Nanobody substitutions against a hemerythrin-like protein

The target is a hemerythrin-like metal-binding domain protein from Propionispora.

Target sequence: MPFIEWNEEMVFEIADIDAHHEKLVDLINTLYERVFECENLEQERELTGHILRELRDYAIYHFSAEEELLKECHYPAYREHKREHDQFISRVGELSEEYSRGEPVLSFPTFMFLKNWLVDHILRKDSDYVAYVKKDTEL

Starting nanobody, numbered sequentially along the chain: QVQLVESGGGLVQAGGSLRLSCAASGISVRYYNMAWYRQDPGKQRALVARIFIFGYKQYDDSVKGRFTISRDNAKNTVHLQMNSLKPEDTAVYYCNARDPVTKEQYWGQGTQVTVSS

Folding the sequences together gives this model.
Amino acid sequence: MPFIEWNEEMVFEIADIDAHHEKLVDLINTLYERVFECENLEQERELTGHILRELRDYAIYHFSAEEELLKECHYPAYREHKREHDQFISRVGELSEEYSRGEPVLSFPTFMFLKNWLVDHILRKDSDYVAYVKKDTEL
Amino acid sequence: QVQLVESGGGLVQAGGSLRLSCAASGISVRYYNMAWYRQDPGKQRALVARIFIFGYKQYDDSVKGRFTISRDNAKNTVHLQMNSLKPEDTAVYYCNARDPVTKEQYWGQGTQVTVSS
Repeated sequence: MPFIEWNEEMVFEIADIDAHHEKLVDLINTLYERVFECENLEQERELTGHILRELRDYAIYHFSAEEELLKECHYPAYREHKREHDQFISRVGELSEEYSRGEPVLSFPTFMFLKNWLVDHILRKDSDYVAYVKKDTEL
Repeated sequence: QVQLVESGGGLVQAGGSLRLSCAASGISVRYYNMAWYRQDPGKQRALVARIFIFGYKQYDDSVKGRFTISRDNAKNTVHLQMNSLKPEDTAVYYCNARDPVTKEQYWGQGTQVTVSS
């Protein structure tokens, strides 16, 4: 059973958005598996660090694409939405740097943070903007 | 090296149709916000249509219902289907790609669209 279960409540039926969210979920699940379920700890450290950096880079890409859409659609809560994105990117960046220095930052509480933040953001914040932009754009 | 190459422009009678194509190399169009802009002599380029990374489409009010932007990720192309053309649509049309992370933009050379009465 994966650490984050993809479920129907997270699906917007907009293929590119859903694919981006599935990729973020997949990266966190892969990272979890590497930390808690792999047997070759030392060889896995470099690869685990790479996956953590990939999570950060993909989150930056995904959030930047969202922010451009929201800005161009004049989404009223744009600044609040961007602030949440910036906070998450900052936290993942810190985790990546701390991990590369050998710090034991990939703990179960860290994964609970990643899971809870992502799921809540998708279910609450992203659903709000998807409803808004459908009124002013076409698919 | 990023290149955007437009084609499909030309002379057409009012009420006619044209299909502009933009072939990209050096980037994959699926990862960029892609757009068509127009430029009138002595003016700045103005947005005509945009297709966002997520697939949402945005149009200038003057072309809504007449123009359709689309993206073919497999062929790495972007298109502008221009229907019910009017003389006011006469302009040079440019393909644009915008990187959502760096904010850098790439432009094609432009293709002339001329609509006669």

All structures and binding changes here are computer predictions, not measurements.

1. The binder's F52, in CDR2, rests against target L69 and E72. Is the F52P mutant predicted to bind more strongly or more weakly than the starting design? Result: Much more weakly. The model cannot place it reliably on the target. Proline removes the aromatic ring and constrains the backbone, either of which could unsettle the site.

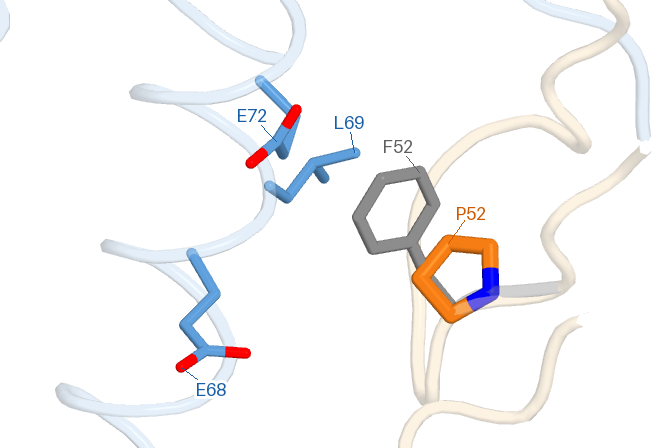
F52P overlaid on the earlier design's pose near target E68, L69 and E72, with the old side chain gray, the new one orange and target residues blue. Only one of the repeated predictions is pictured each time, with dashes for its possible hydrogen bonds; the text goes by what most predictions agree on, which may be fewer bonds.

2. The binder's Q58, in CDR2, only grazes target E72. Tighter or looser predicted binding after Q58K? Result: Much tighter. Lysine lies against E72 and forms a salt bridge with target D136. A long, positive side chain probably suits this acidic patch. Q58K is carried forward in the new incumbent, the best design so far.

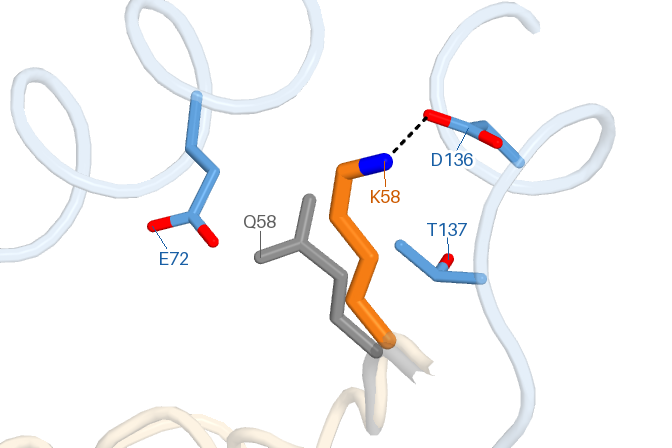
Q58K with target E72, D136 and T137.

3. The binder's P100, in CDR3, contacts target Y61, S64 and A65. Could P100V give a tighter hold in the model? Result: Yes, a tighter hold. Valine keeps those contacts and also reaches target E68, suggesting that its compact, branched shape fits this helix face better. P100V joins the incumbent.

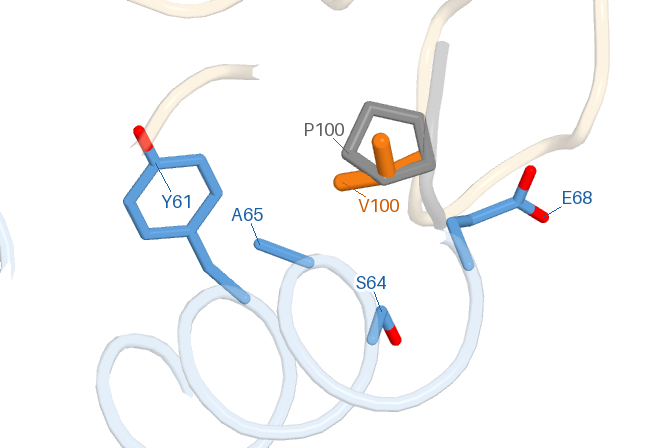
P100V with target Y61, S64, A65 and E68.

4. The binder's F54, in CDR2, sits among target I17, H20, H62, A65 and E66. Is the F54L mutant a stronger or weaker predicted binder than the incumbent? Result: Stronger. Leucine gives up H62 but keeps the rest, while binder K58 now meets target C73. A smaller hydrophobic group may settle more comfortably between these helices. F54L joins the incumbent.

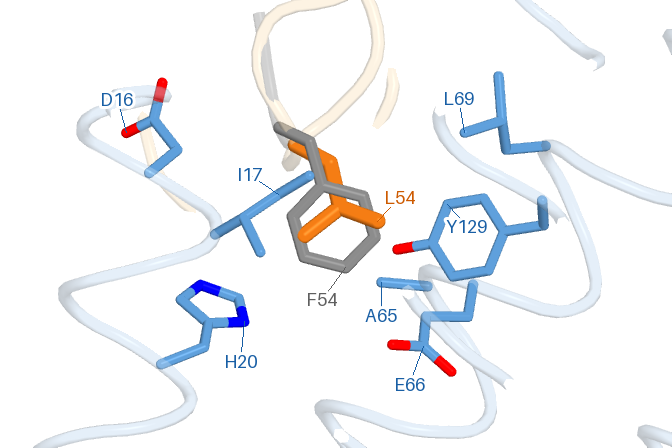
F54L with target I17, H20, A65, E66 and their neighbours.

5. The binder's R98, in CDR3, lies against target E68 and forms a salt bridge with it. Tighter or looser predicted binding after R98K? Result: Neither, really. Lysine loses the close packing but retains the salt bridge, and binder Y31 picks up target Y61. Either positive residue seems adequate. The incumbent keeps R98.

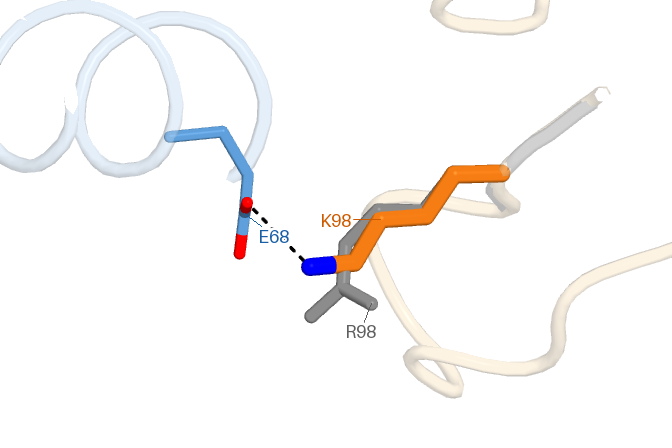
R98K with target E68.

6. The binder's K58 now contacts target E72 and C73. Could K58L tighten the modelled hold? Result: No, the hold stays similar. Leucine touches target E72, D136 and T137 without any charge. The earlier gain over glutamine may therefore owe something to the packing that both lysine and leucine provide, rather than to charge alone. K58 stays.

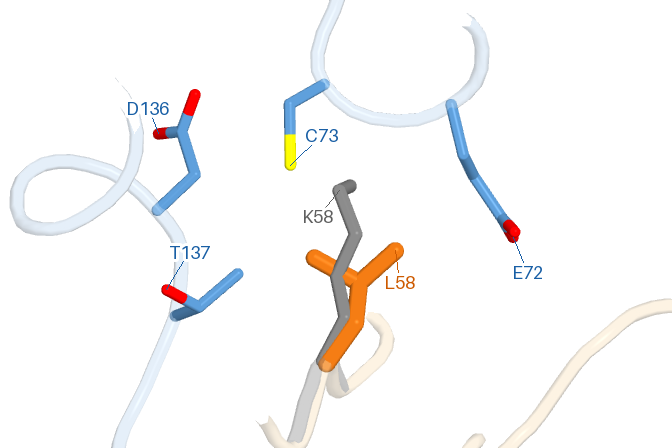
K58L with target E72, C73, D136 and T137.

7. The binder's Y56, in CDR2, nestles among target I17, L69, V133, T137 and L139. Is the Y56R mutant predicted to be stronger or weaker than the incumbent? Result: Far weaker, and no dependable binding arrangement emerges. This pocket is mostly hydrophobic, so a flexible, charged side chain is probably a poor replacement for the ring.

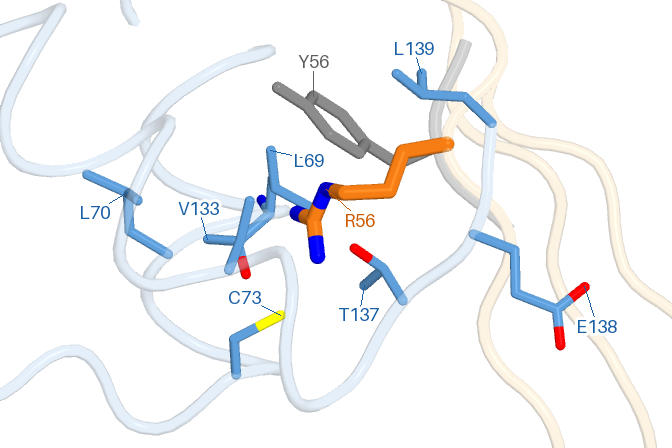
Y56R overlaid on the earlier design's pose near target L69, V133, T137 and L139.

8. The binder's I53, in CDR2, touches target Y61 and A65. Tighter or looser computed binding after I53V? Result: Neither. Valine keeps both partners, while binder Y31 gains contact with target Y61 and binder K103 with target E68. Isoleucine's extra carbon appears dispensable, but the incumbent retains I53.

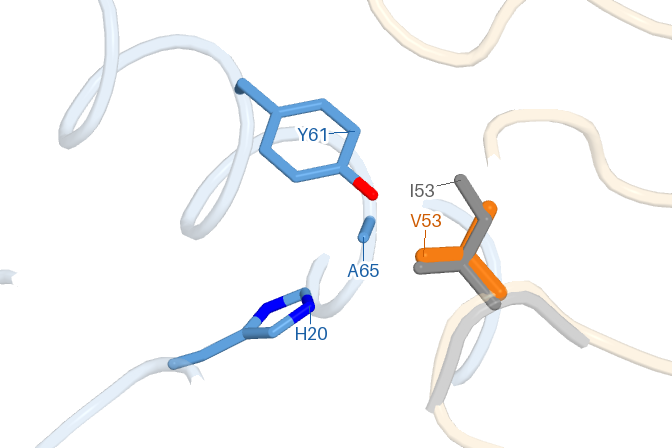
I53V with target H20, Y61 and A65.

9. The binder's Y56 fills the pocket lined by target I17, L69, V133, T137 and L139. Could Y56G give a tighter predicted hold? Result: No, a far looser one. Glycine only brushes T137. Binder K58 also loses target C73, and binder Y59 loses target E138. With no side chain to fill the pocket, the neighbouring stretch of CDR2 seems to lose its support.

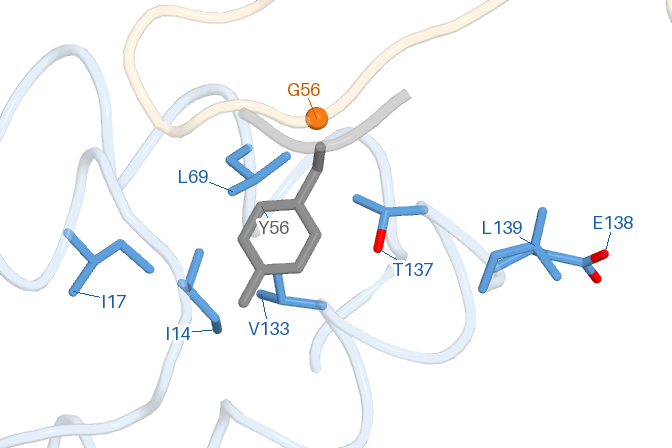
Y56G with target I17, L69, V133, T137 and L139.

10. The binder's V101, in CDR3, leans on target I60 and Y61. Is the V101I mutant a stronger or weaker binder in the model? Result: Neither, about on par with the incumbent. Isoleucine meets the same residues, though binder K58 loses target C73. This hydrophobic spot apparently accepts an extra carbon without rewarding it. V101 stays.

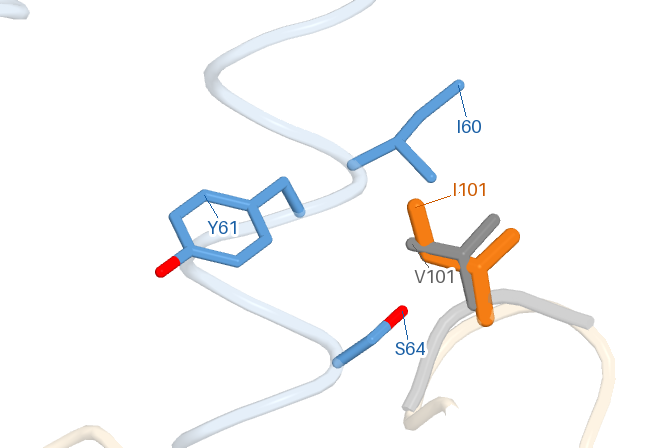
V101I with target I60, Y61 and S64.

11. The binder's K57, in CDR2, makes a backbone-to-backbone hydrogen bond with target E138. Tighter or looser predicted binding after K57I? Result: Neither, really. The hydrogen bond survives, although binder K58 slips off target C73. Since the bond uses main-chain atoms, it evidently does not require lysine. The incumbent keeps K57.

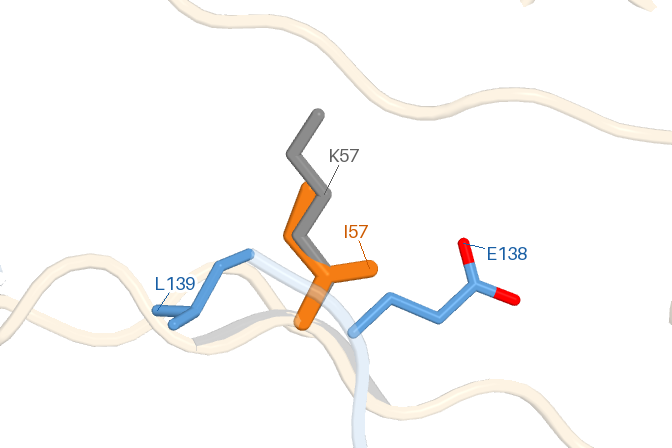
K57I with target E138 and L139.

12. The binder's R50, in CDR2, presses against target E72 and forms a salt bridge with it. Could R50E give a tighter hold in the model? Result: No, a much looser hold. Glutamate finds no lasting partner, probably because like charges now face each other. Binder Y56 also loses target I17 and V133, and new contacts by binder Y31, F52 and L54 do not compensate.

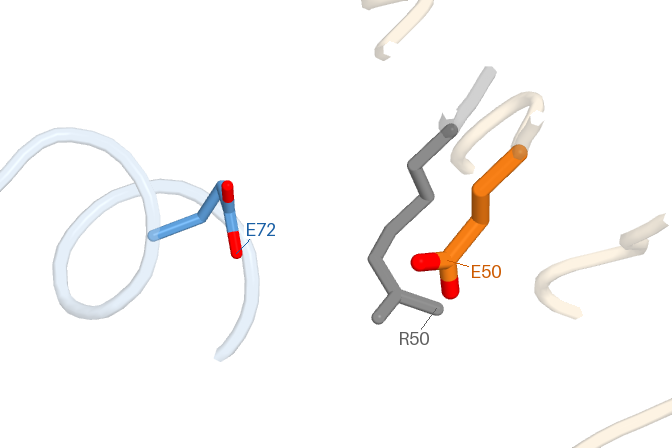
R50E with target E72.

13. The binder's Y56 contacts target I17, L69 and V133 in the helices, and T137 and L139 in the terminal loop. Is the Y56E mutant predicted to be stronger or weaker than the incumbent? Result: Far weaker, with its position on the target left uncertain. Either charge, or removal of the side chain, is costly here, which points to a need for a large, uncharged group.

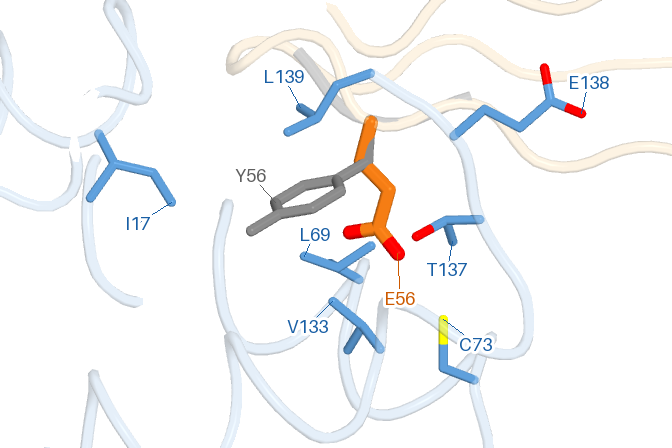
Y56E overlaid on the earlier design's pose near target I17, L69, V133, T137 and L139.

14. The binder's F52 covers target L69 and E72. Tighter or looser modelled binding after F52M? Result: Looser. Methionine keeps both and adds target E68, but binder Y56 shifts toward target E72 and away from I17 and T137. The rigid phenyl ring may help seat that tyrosine in a way a flexible chain cannot.

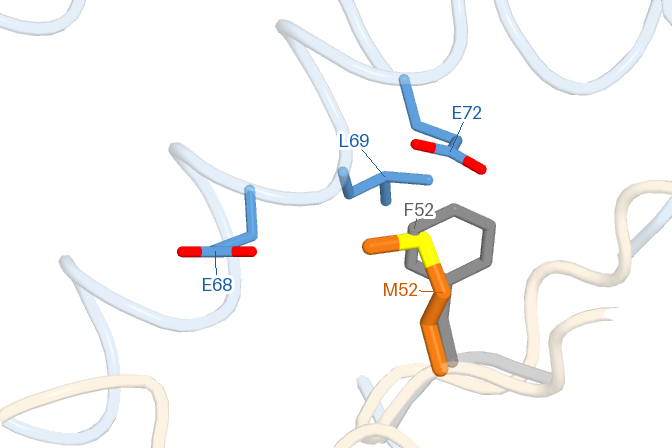
F52M with target E68, L69 and E72.

15. The binder's N33, in CDR1, makes only marginal contact with target E68 in the incumbent. Could N33R tighten the predicted hold? Result: No, it loosens greatly. Arginine does form a salt bridge with E68, so the contacts do not readily explain the loss. Crowding is possible, since binder R98 and K103 already pair with that glutamate.

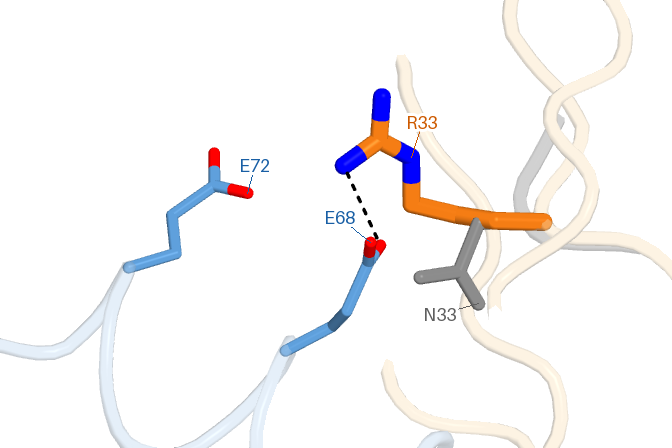
N33R with target E68 and E72.

16. The binder's V100 now sits against target S64, A65 and E68. Is the V100Y mutant a stronger or weaker predicted binder? Result: Far weaker. Tyrosine touches target Y61 and S64 but leaves A65 and E68. Binder V101 loses target I60, and binder R98 no longer packs against E68. The ring is probably too bulky for a site that accommodates proline and valine, and displaces CDR3.

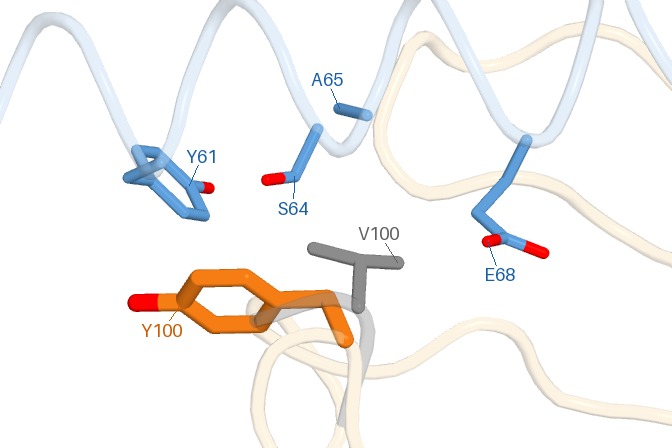
V100Y with target Y61, S64, A65 and E68.

17. The backbone of binder K57 is hydrogen-bonded to that of target E138. Tighter or looser computed binding after K57D? Result: Looser. The bond disappears and aspartate just skims target T137, although binder K58 regains its salt bridge with target D136. Because isoleucine is tolerated, the likely problem is the added negative charge beside an acidic loop, rather than the lost positive one.

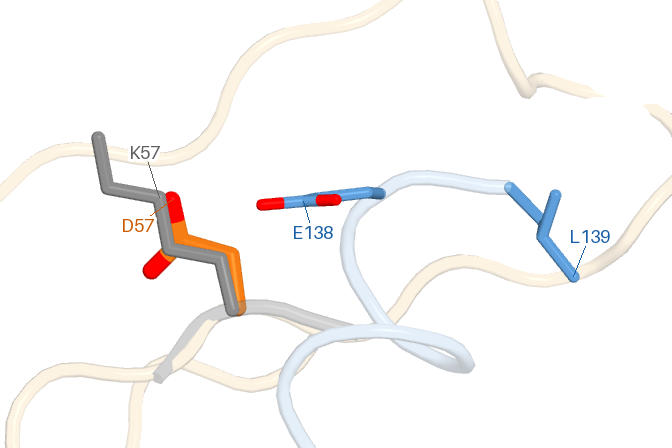
K57D with target E138 and L139.

18. The ring of binder F52 lies over target L69 and E72. Could F52L give a tighter predicted hold? Result: No, a far looser hold. Leucine keeps both contacts, but binder Y56 loses target I17 and binder K57 loses its backbone bond to target E138. Together with proline and methionine, this suggests that the ring helps position CDR2 and that hydrophobicity alone is insufficient.

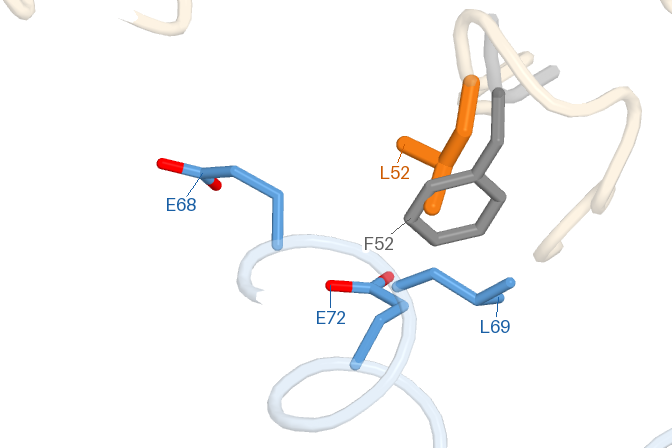
F52L with target E68, L69 and E72.

The best design overall carries Q58K, P100V and F54L. It is predicted to bind far more strongly than the starting nanobody, and its interface is modelled with confidence.

Final sequence: QVQLVESGGGLVQAGGSLRLSCAASGISVRYYNMAWYRQDPGKQRALVARIFILGYKKYDDSVKGRFTISRDNAKNTVHLQMNSLKPEDTAVYYCNARDVVTKEQYWGQGTQVTVSS

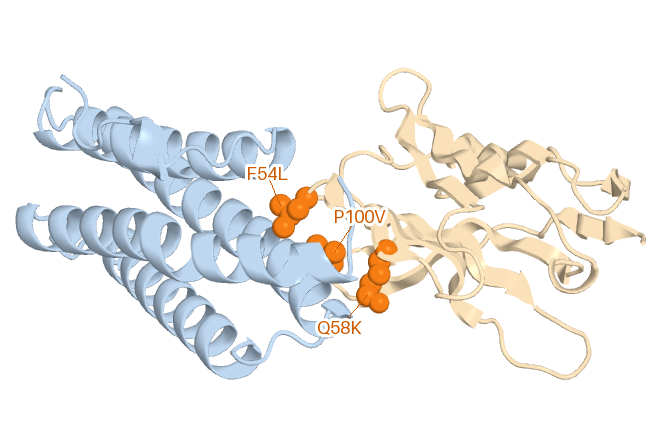
The whole final complex, with the target pale blue, the binder pale orange and the side chains that differ from the start as orange spheres.

Against this target, the predictions favor an interface carried by CDR2 and CDR3, with well-fitted hydrophobic residues bordered by positive charges. The binder positions most in need of preserving are Y56, in the pocket around target I17, L69, V133 and L139; F52, over target L69 and E72; and R50, paired with target E72.

Elsewhere on the binder, they favor moderate size: leucine over phenylalanine at 54, valine at 100, and either valine or isoleucine at 53 and 101, beside target Y61. Position 58 takes lysine or leucine against target E72, and position 98 takes arginine or lysine against target E68. Position 57 accepts lysine or isoleucine, both of which keep the backbone bond to target E138.

The predictions argue against acidic residues at binder positions 50 and 57, charge or glycine at 56, loss of the ring at 52, and bulky replacements such as arginine at 33 or tyrosine at 100. On this acidic surface, even a new salt bridge does not guarantee better predicted binding.